# Fitting a minibinder to the strands and loops of a PaaI family thioesterase

A protein surface that mixes charged and nonpolar groups poses an awkward chemical problem. Lysine and arginine end in positive charges but carry them on hydrocarbon stalks, so a partner can meet them with an acid, a greasy side chain or both, and any polar group it buries must be compensated for the water it loses. The site considered here, on a bacterial PaaI family thioesterase, sets such residues among prolines, valines and a phenylalanine.

Target sequence: MDVRTHRAIDHQRCGTPESVGEGTASVSLVPDPRMAADEHGLVHGGFVFGLADHAAMLAINEPTVVLGSAQVRLTAPVRVGQRLLATATLAERTGKRHEVDVEVRAGDTVVLTGRMTCFVPPRHVLASKTPNAPKEDTP

The starting design is a 68-residue minibinder that meets this site mainly through its strands.

Starting sequence: DNKIVIIDLVIDGRRARLKIEYYENGEIDIELYFYKDDGDGDDNLELAMDIYFDKNGVPQFATMYPVS

The two are predicted to dock like this:
């Protein structure tokens, strides 16, 4: 599995990559109590969205990919301890614009559906000159 | 087939190049470059701005970069 983007993401908060293919990806998460919004163990929807977005970025898998906008529906609640699987599929591409369909499931229950509009600019959006280029260690 | 338009111009005393790419679906990508010096080769161009428009002319993505 060749992960080329989002390599510094926190897997415990934003999920662990399970598969990366050409225009496809899946990411899993088991929400822990720190993600609960209340005493009932309801998982904050922002974590479900973050999991879906992570999958979408990996479906494109370009180093400079960024999210531009999203349209999502949260279709069922999520409880701490439920294993979530996000799946993402590239739906269309025009130049640097990529549209990705996403879905998150808890078992057989769909908990999020949506579409991410993503962009792959020619340079990283935070690219800048540094005073001295840092020496990068290689394995 | 995409259409690409290149416009060489001067902005605030600096040599610049505007690249406009028109996609068949009506979307448009505009890139603005500044030249680093008096050279004319592609190696002397620095990307300064990138704006992507949907088919209705609404900006969907825009970024600016520092230039030398």
């Amino acid at each position: 599995m060749d992960v080329r983007t989002h390599r510094a993401i926190d897997h415990q908060r934003c999920g662990t990559p399970e598969s990366v293919g050409e225009g496809t990806a899946s990411v899993s998460l088991v929400p822990d109590p720190r993600m609960a919004a209340d005493e009932h163990g309801l998982v904050h929807g922002g974590f479900v969205f973050g999991l879906a977005d992570h999958a979408a970025m990996l479906a494109i898998n370009e180093p400079t990919v960024v999210l531009g906008s999203a349209q999502v529906r949260l279709t069922a609640p999520v409880r701490v301890g439920q294993r979530l699987l996000a799946t993402a599929t590239l739906a269309e591409r025009t130049g640097k614009r990529h549209e990705v369909d996403v879905e998150v499931r808890a078992g057989d229950t769909v908990v999020l559906t949506g579409r991410m509009t993503c962009f792959v600019p020619p340079r990283h959006v935070l690219a800048s000159k540094t005073p001295n280029a840092p020496k990068e260690d290689t394995p | 087939d995409n259409k690409i338009v290149i416009i060489d111009l001067v902005i605030d005393g600096r040599r610049a190049r505007l690249k406009i790419e028109y996609y068949e679906n009506g979307e448009i990508d505009i890139e603005l470059y500044f030249y680093k010096d008096d050279g004319d080769g592609d190696d002397n161009l620095e990307l300064a701005m990138d704006i992507y428009f949907d088919k209705n002319g609404v900006p969907q993505f825009a970024t600016m970069y520092p230039v030398s």

All structures and changes in binding described here are computed, and none is measured. Each round makes one or more swaps in the best design so far, called the parent, and is judged against it.

## Strands 4 and 5 and the target's nonpolar patch

The first round makes D50F in binder strand 4, where Asp50 lies against the target's Lys96 and forms a salt bridge with it. With D50F, the binder is predicted to grip the target better, and the variant becomes the parent. Phe50 still touches Lys96 and also reaches the target's Pro121 and Pro122. Elsewhere, binder Asn25, Glu31 and Leu47 gain packing against target Thr94, Pro122 and Arg123, respectively. Covering the proline rings is probably worth more than the lost salt bridge, since binder Asp29 and Glu31 already pair with that lysine.

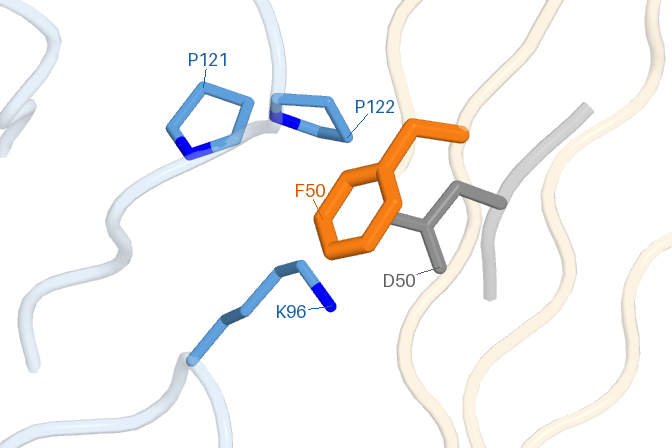
D50F beside target Lys96, Pro121 and Pro122, with the old side chain gray, the new one orange and target residues blue. Dashes in these pictures mark polar contacts in a single prediction; some don't hold up in repeat predictions, and the text doesn't count them.

On the same strand, L47K replaces a leucine that rests on the target's Pro122 and Arg123. The swap seems to diminish predicted affinity sharply and is dropped. The variant cannot be placed reliably on the target, perhaps because it brings a positive charge up to an arginine.

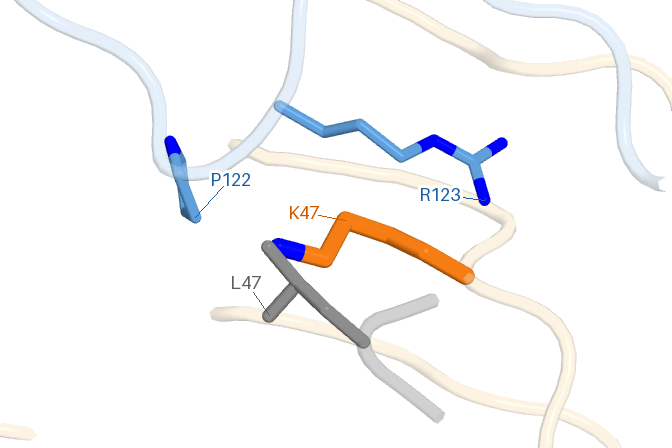
L47K with target Pro122 and Arg123.

In strand 5, F61L alters a phenylalanine that contacts the target's Val66 and Phe119. The F61L variant shows poorer computed binding, so Phe61 stays. Leucine touches the same residues, and the contacts alone do not explain the loss. A broad, flat ring may simply cover them more fully.

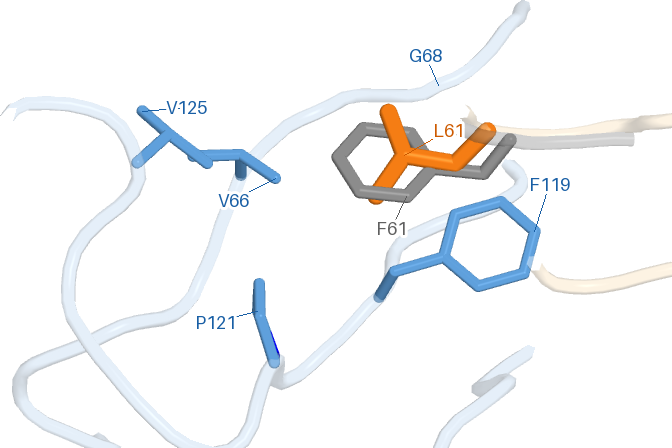
F61L among target Val66, Gly68, Phe119, Pro121 and Val125.

## The acidic strand and the margins of the interface

E27R reverses a charge in binder strand 3, where Glu27 touches the target's Thr94 and forms a salt bridge with its Arg97. With E27R, the binder is expected to grip far worse, and the parent stands. No dependable complex emerges. The likely cause is that an attraction to Arg97 has become a repulsion.

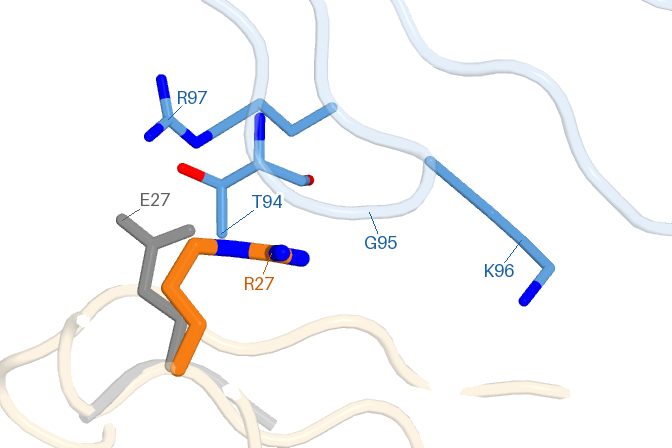
E27R, laid onto the parent's pose, near target Thr94, Gly95, Lys96 and Arg97.

K36D reverses a charge in a binder loop, at a lysine with no lasting contact with the target. In the prediction, K36D seems to diminish affinity greatly, and it is not kept. The binder's placement becomes uncertain, a result that the parent's contacts do not account for.

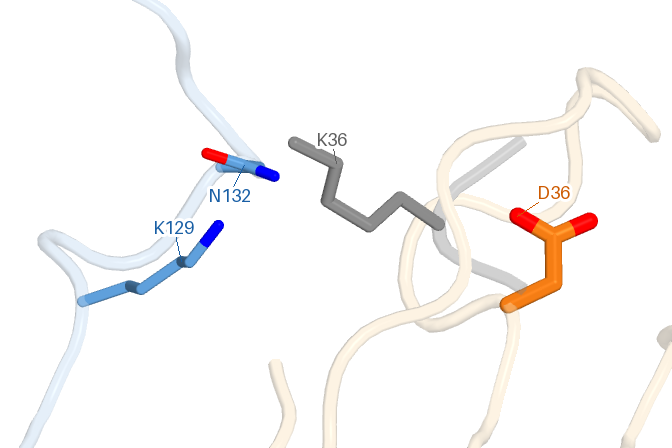
K36D, superimposed on the parent's pose, with target Lys129 and Asn132.

L47A trims the binder leucine that lies on target Pro122 and Arg123 down to a methyl group. The L47A variant shows poorer predicted binding and is set aside. Ala47 makes no consistent contact, although binder Tyr52 gains packing on target Thr94. Alanine is presumably too short to reach the target's loop.

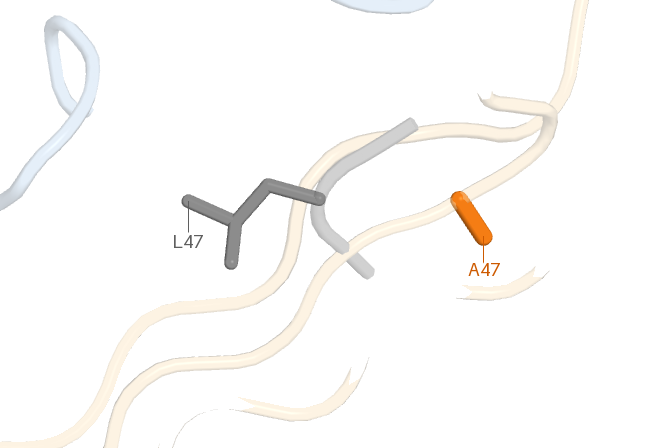
L47A, with the parent laid onto the new pose and no target residue near enough to draw.

E27Q puts a neutral amide in place of the binder carboxylate that pairs with target Arg97 beside Thr94. With this swap, the modelled binder grips the target far worse, and Glu27 is retained. The variant finds no well-defined position on the target. Because glutamine is nearly the same size as glutamate, the result suggests that the negative charge itself matters here.

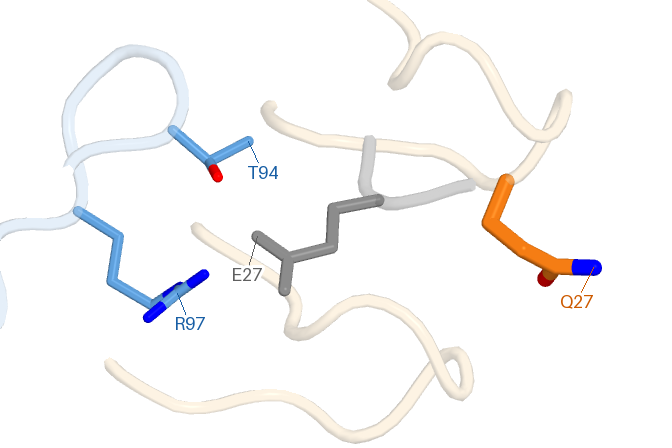
E27Q, laid onto the parent's pose, beside target Thr94 and Arg97.

Further along strand 3, D29Q replaces an aspartate that forms a salt bridge with the target's Lys96. D29Q seems to diminish computed affinity, leaving the parent in place. Gln29 lies against Lys96 and hydrogen-bonds to its backbone. Binder Leu47 adds a backbone hydrogen bond to target Arg123, and binder Tyr52 gains packing on target Thr94 as binder Asn25 loses it. The salt bridge from binder Glu31 also disappears, and leaving Lys96 without its acidic partners probably outweighs the gains.

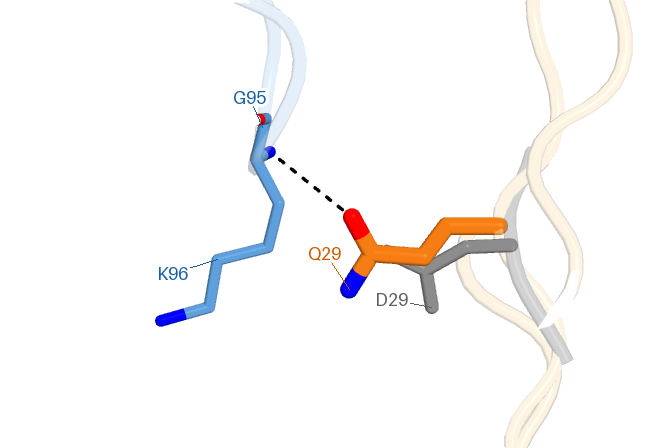
D29Q with target Gly95 and Lys96.

## Around the target's lysine and proline loops

The next round combines K36D, F50D and P66D. In the parent, Lys36 has no regular partner, Phe50 covers target Lys96, Pro121 and Pro122, and the loop residue Pro66 touches target Ser128. The triple variant shows much poorer predicted binding and is discarded. It yields no trustworthy arrangement of the two proteins. K36D is already damaging alone and F50D undoes the earlier gain, so nothing can be concluded about P66D itself.

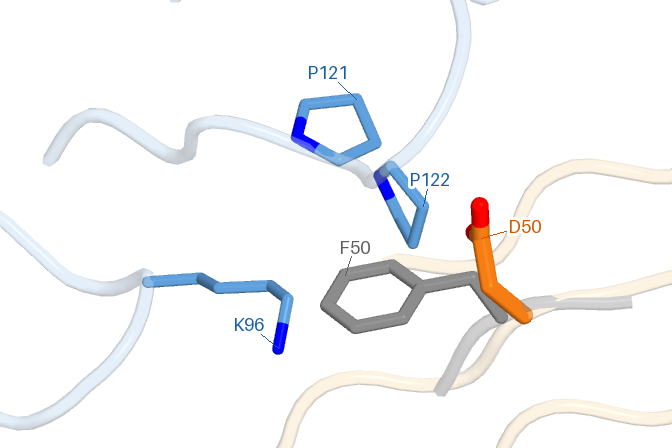
F50D, with the variant laid onto the parent's pose, near target Lys96, Pro121 and Pro122.

Y65V changes a tyrosine in binder strand 5 that hydrogen-bonds to the backbone of target Arg123 and lies against Arg123 and Val125. With Y65V, the binder is predicted to grip far worse, and the swap is rejected. The binder shifts on the target, and Val65 holds no stable contact. A short, branched side chain apparently cannot stand in for the reach of the ring and its hydroxyl.

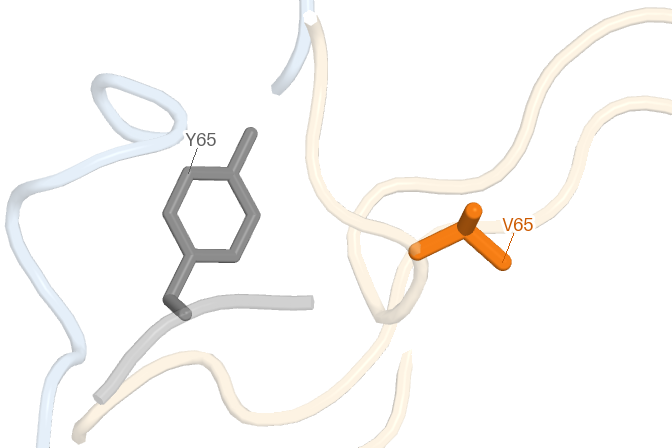
Y65V, with the parent superimposed on the new pose and no target residue close enough to show.

E31W places a bulky indole in strand 3, where binder Glu31 pairs with the target's Lys96 and touches its Pro122. The swap seems to diminish modelled affinity severely and is not carried forward. No clear binding geometry is found. Loss of the salt bridge, crowding by the large ring, or both could be responsible.

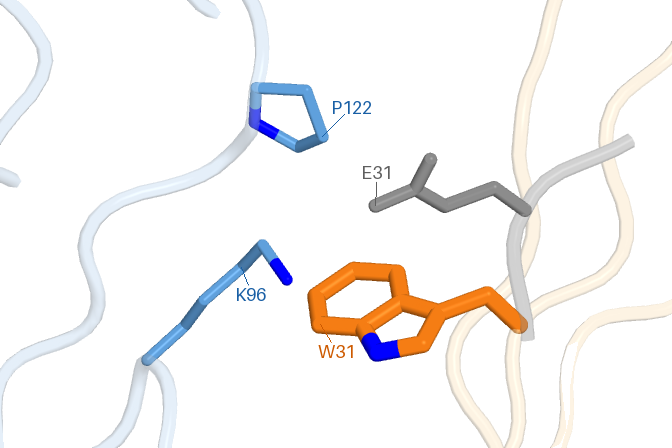
E31W, laid onto the parent's pose, with target Lys96 and Pro122.

Y65K substitutes a long, flexible cation for the binder tyrosine that engages target Arg123 and Val125. The Y65K variant shows far poorer computed binding, so Tyr65 remains. The binder moves, bringing its Phe61 against target Gly68, while Lys65 only grazes target Ser128 and Lys129. Taken with the valine result, this suggests that length is not enough, and that the position depends on ring packing, the hydrogen bond to the backbone, or both.

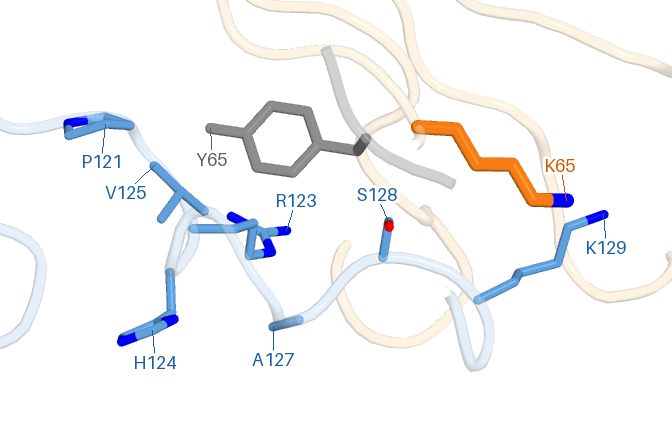
Y65K alongside target residues including Arg123, Val125, Ser128 and Lys129.

## Along strand 5

Q60M exchanges a binder glutamine that rests on the target's Phe119 for a nonpolar residue of similar length. With Q60M, the binder is predicted to grip the target better, and this design, which also carries D50F, becomes the parent. Met60 keeps the contact with Phe119 and adds one with target Arg97. A flexible thioether plausibly suits the aromatic ring and the arginine's stalk better than an amide, which is costly to strip of water.

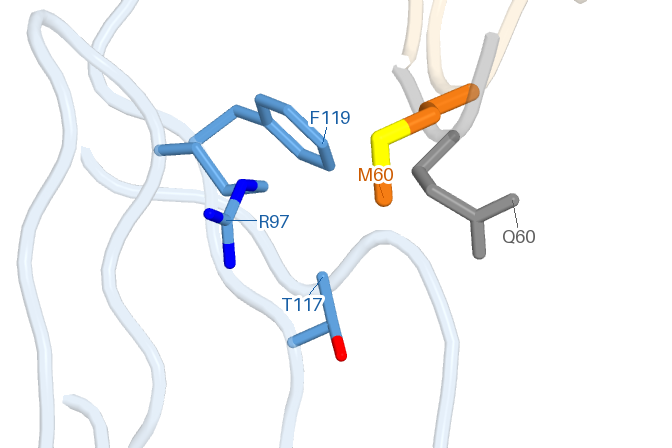
Q60M with target Arg97, Thr117 and Phe119.

T63H replaces a binder threonine that touches the target's Val125. T63H seems to leave predicted affinity about intact, and the parent is unchanged. His63 preserves the packing and adds a hydrogen bond to the backbone of Val125. The new bond may do little more than repay those that both groups give up with water.

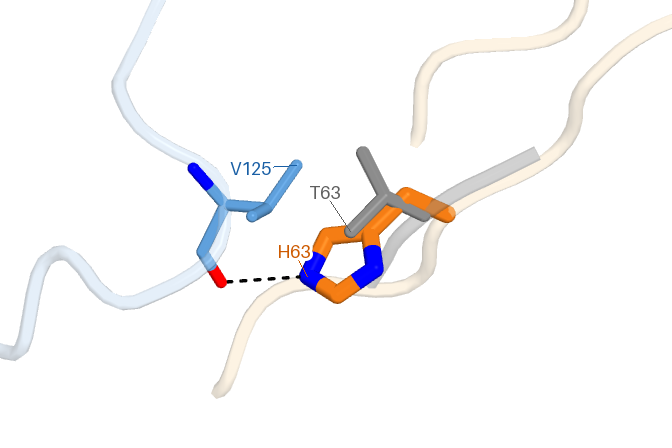
T63H beside target Val125.

F50L, F61Y and V67W are then made together. Binder Phe50 sits on target Lys96, Pro121 and Pro122, binder Phe61 sits on target Val66 and Phe119, and Val67, in a binder loop, just brushes target Lys129. This variant shows much poorer modelled binding and is dropped. Its position on the target is unresolved, and no single swap can be blamed. A lost ring at 50, a hydroxyl in nonpolar surroundings at 61 and added bulk at 67 are all possible causes.

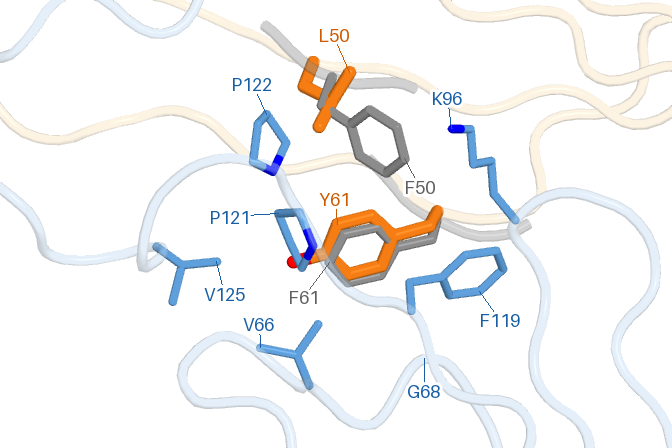
F61Y and F50L among target residues including Val66, Lys96, Phe119, Pro121 and Pro122.

## Across the face of the sheet

E27D removes one methylene from the binder glutamate that contacts target Thr94 and pairs with Arg97. With E27D, the binder is expected to grip worse, and the parent is kept. The pose changes, and Asp27 ends up near the target's Glu92, a like charge, without the salt bridge. Negative charge appears to help only where the geometry delivers it to the arginine.

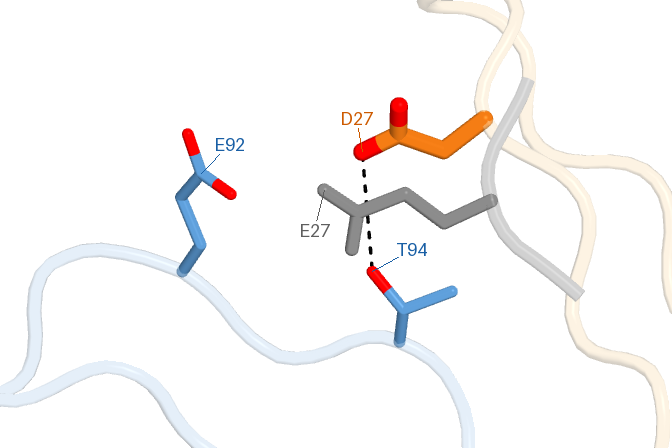
E27D, with the parent laid onto the new pose, near target Glu92 and Thr94.

Another round joins E27D with L47V and T63H. In the parent, Glu27 engages target Thr94 and Arg97, Leu47 lies on target Pro122 and Arg123, and Thr63 touches target Val125. Together the swaps seem to enhance predicted affinity, and all three pass into the new parent.

The binder settles into a shifted pose in which Asp27 keeps both the Thr94 contact and the Arg97 salt bridge. Val47 touches Arg123, and His63 lies against Val125 and hydrogen-bonds to its backbone. Binder Glu46 gains a salt bridge to target Arg123, while binder Phe61 and Pro66 reach target Val125 and Lys129, respectively. In exchange, binder Glu31 loses its packing on target Pro122, and binder Tyr65 its packing on Val125. Since E27D alone is unfavorable, T63H alone is neutral and L47V is untested alone, the credit belongs to the combination. The shift may be what lets the shorter acid reach its partner.

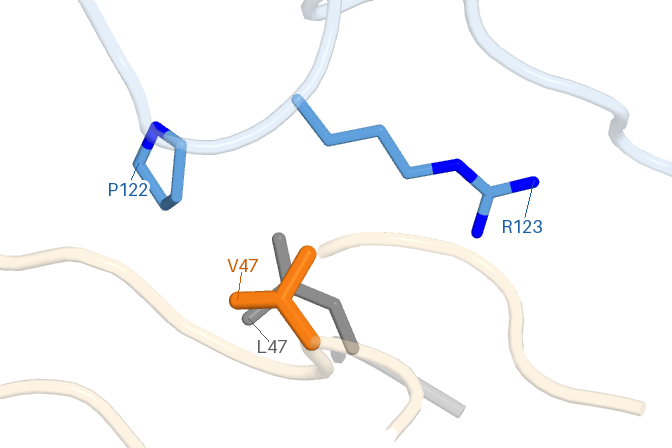
L47V with target Pro122 and Arg123.

F61V shrinks the binder phenylalanine that now spans the target's Val66, Phe119, Pro121 and Val125. The F61V variant shows poorer computed binding and is not adopted. Val61 reaches only Phe119, and binder Pro66 loses touch with target Lys129. As with leucine, a smaller aliphatic side chain probably leaves this nonpolar patch underfilled.

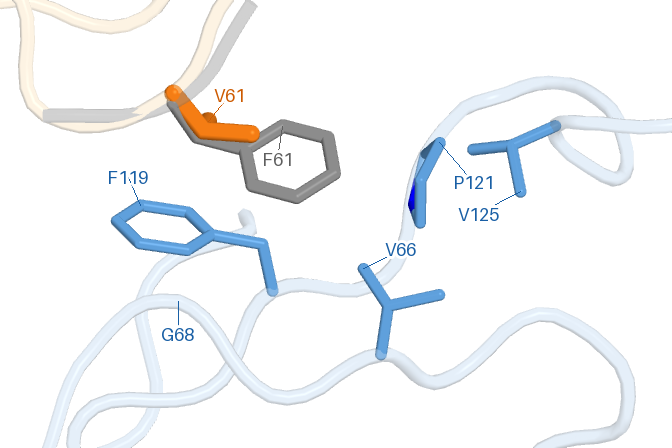
F61V among target Val66, Gly68, Phe119, Pro121 and Val125.

E31R, Y52A and D54G alter strands 3 and 4 together. Binder Glu31 pairs with target Lys96, binder Tyr52 hydrogen-bonds to the backbone of target Thr94 and lies on Arg97 and Phe119, and binder Asp54 makes only glancing contact with Arg97. With these swaps, the binder is predicted to grip far worse, and the parent stands. No reliable complex is obtained. Repulsion from Lys96, removal of a well-connected ring and a strand loosened by glycine could each contribute, but their effects cannot be separated.

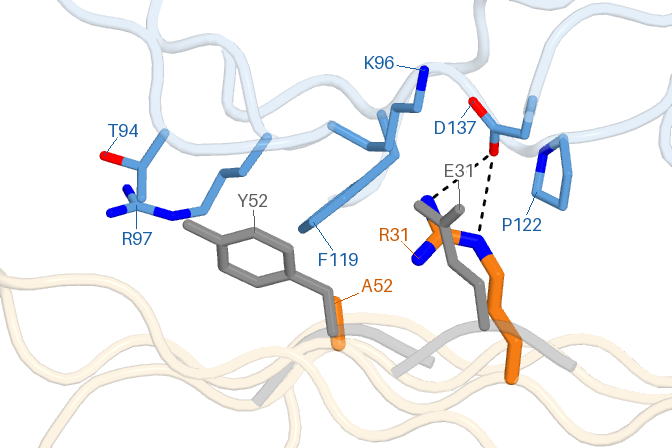
Y52A and E31R with target residues including Thr94, Lys96, Arg97, Phe119 and Pro122.

## The interface as a whole

The best design carries E27D, L47V, D50F, Q60M and T63H. It is predicted to bind far better than the starting design, and its interface is modelled with confidence.

Final sequence: DNKIVIIDLVIDGRRARLKIEYYENGDIDIELYFYKDDGDGDDNLEVAMFIYFDKNGVPMFAHMYPVS

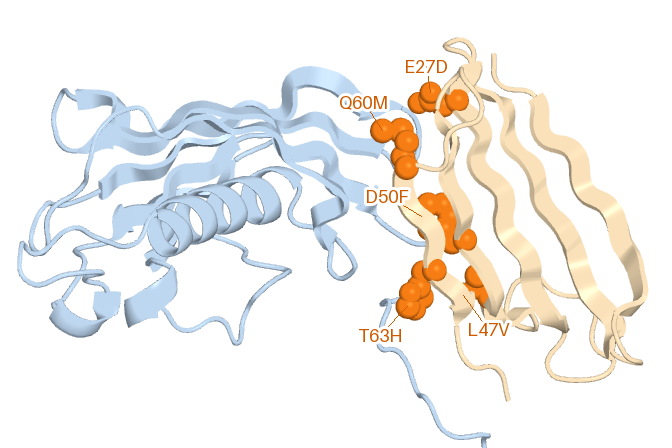
The final complex, with the target pale blue, the binder pale orange and side chains that differ from the start shown as orange spheres.

The predictions favor a binder that answers the target's basic residues with well-placed acids: Asp29 and Glu31 for target Lys96, an acid at 27 for target Arg97 and, in the final pose, Glu46 for target Arg123. Glutamate serves at 27 in the earlier pose, whereas aspartate is favored only in the company of Val47 and His63.

Beside these charges, the predictions favor broad nonpolar coverage. Binder Phe50 lies across target Lys96 and the two prolines, binder Met60 meets target Arg97 and Phe119, and binder Phe61 covers the patch around target Val66 and Phe119. A branched hydrophobic residue at binder position 47 reaches target Arg123. The binder's Tyr52 and Tyr65 combine packing with hydrogen bonds to the target backbone, although only Tyr65 is tested alone.

The predictions disfavor neutralizing or reversing the acids of strand 3, placing lysine or alanine at 47, shrinking Phe61 to an aliphatic residue, and replacing Tyr65 with valine or lysine. They also disfavor aspartate at binder position 36, even though the lysine there has no persistent partner on the target.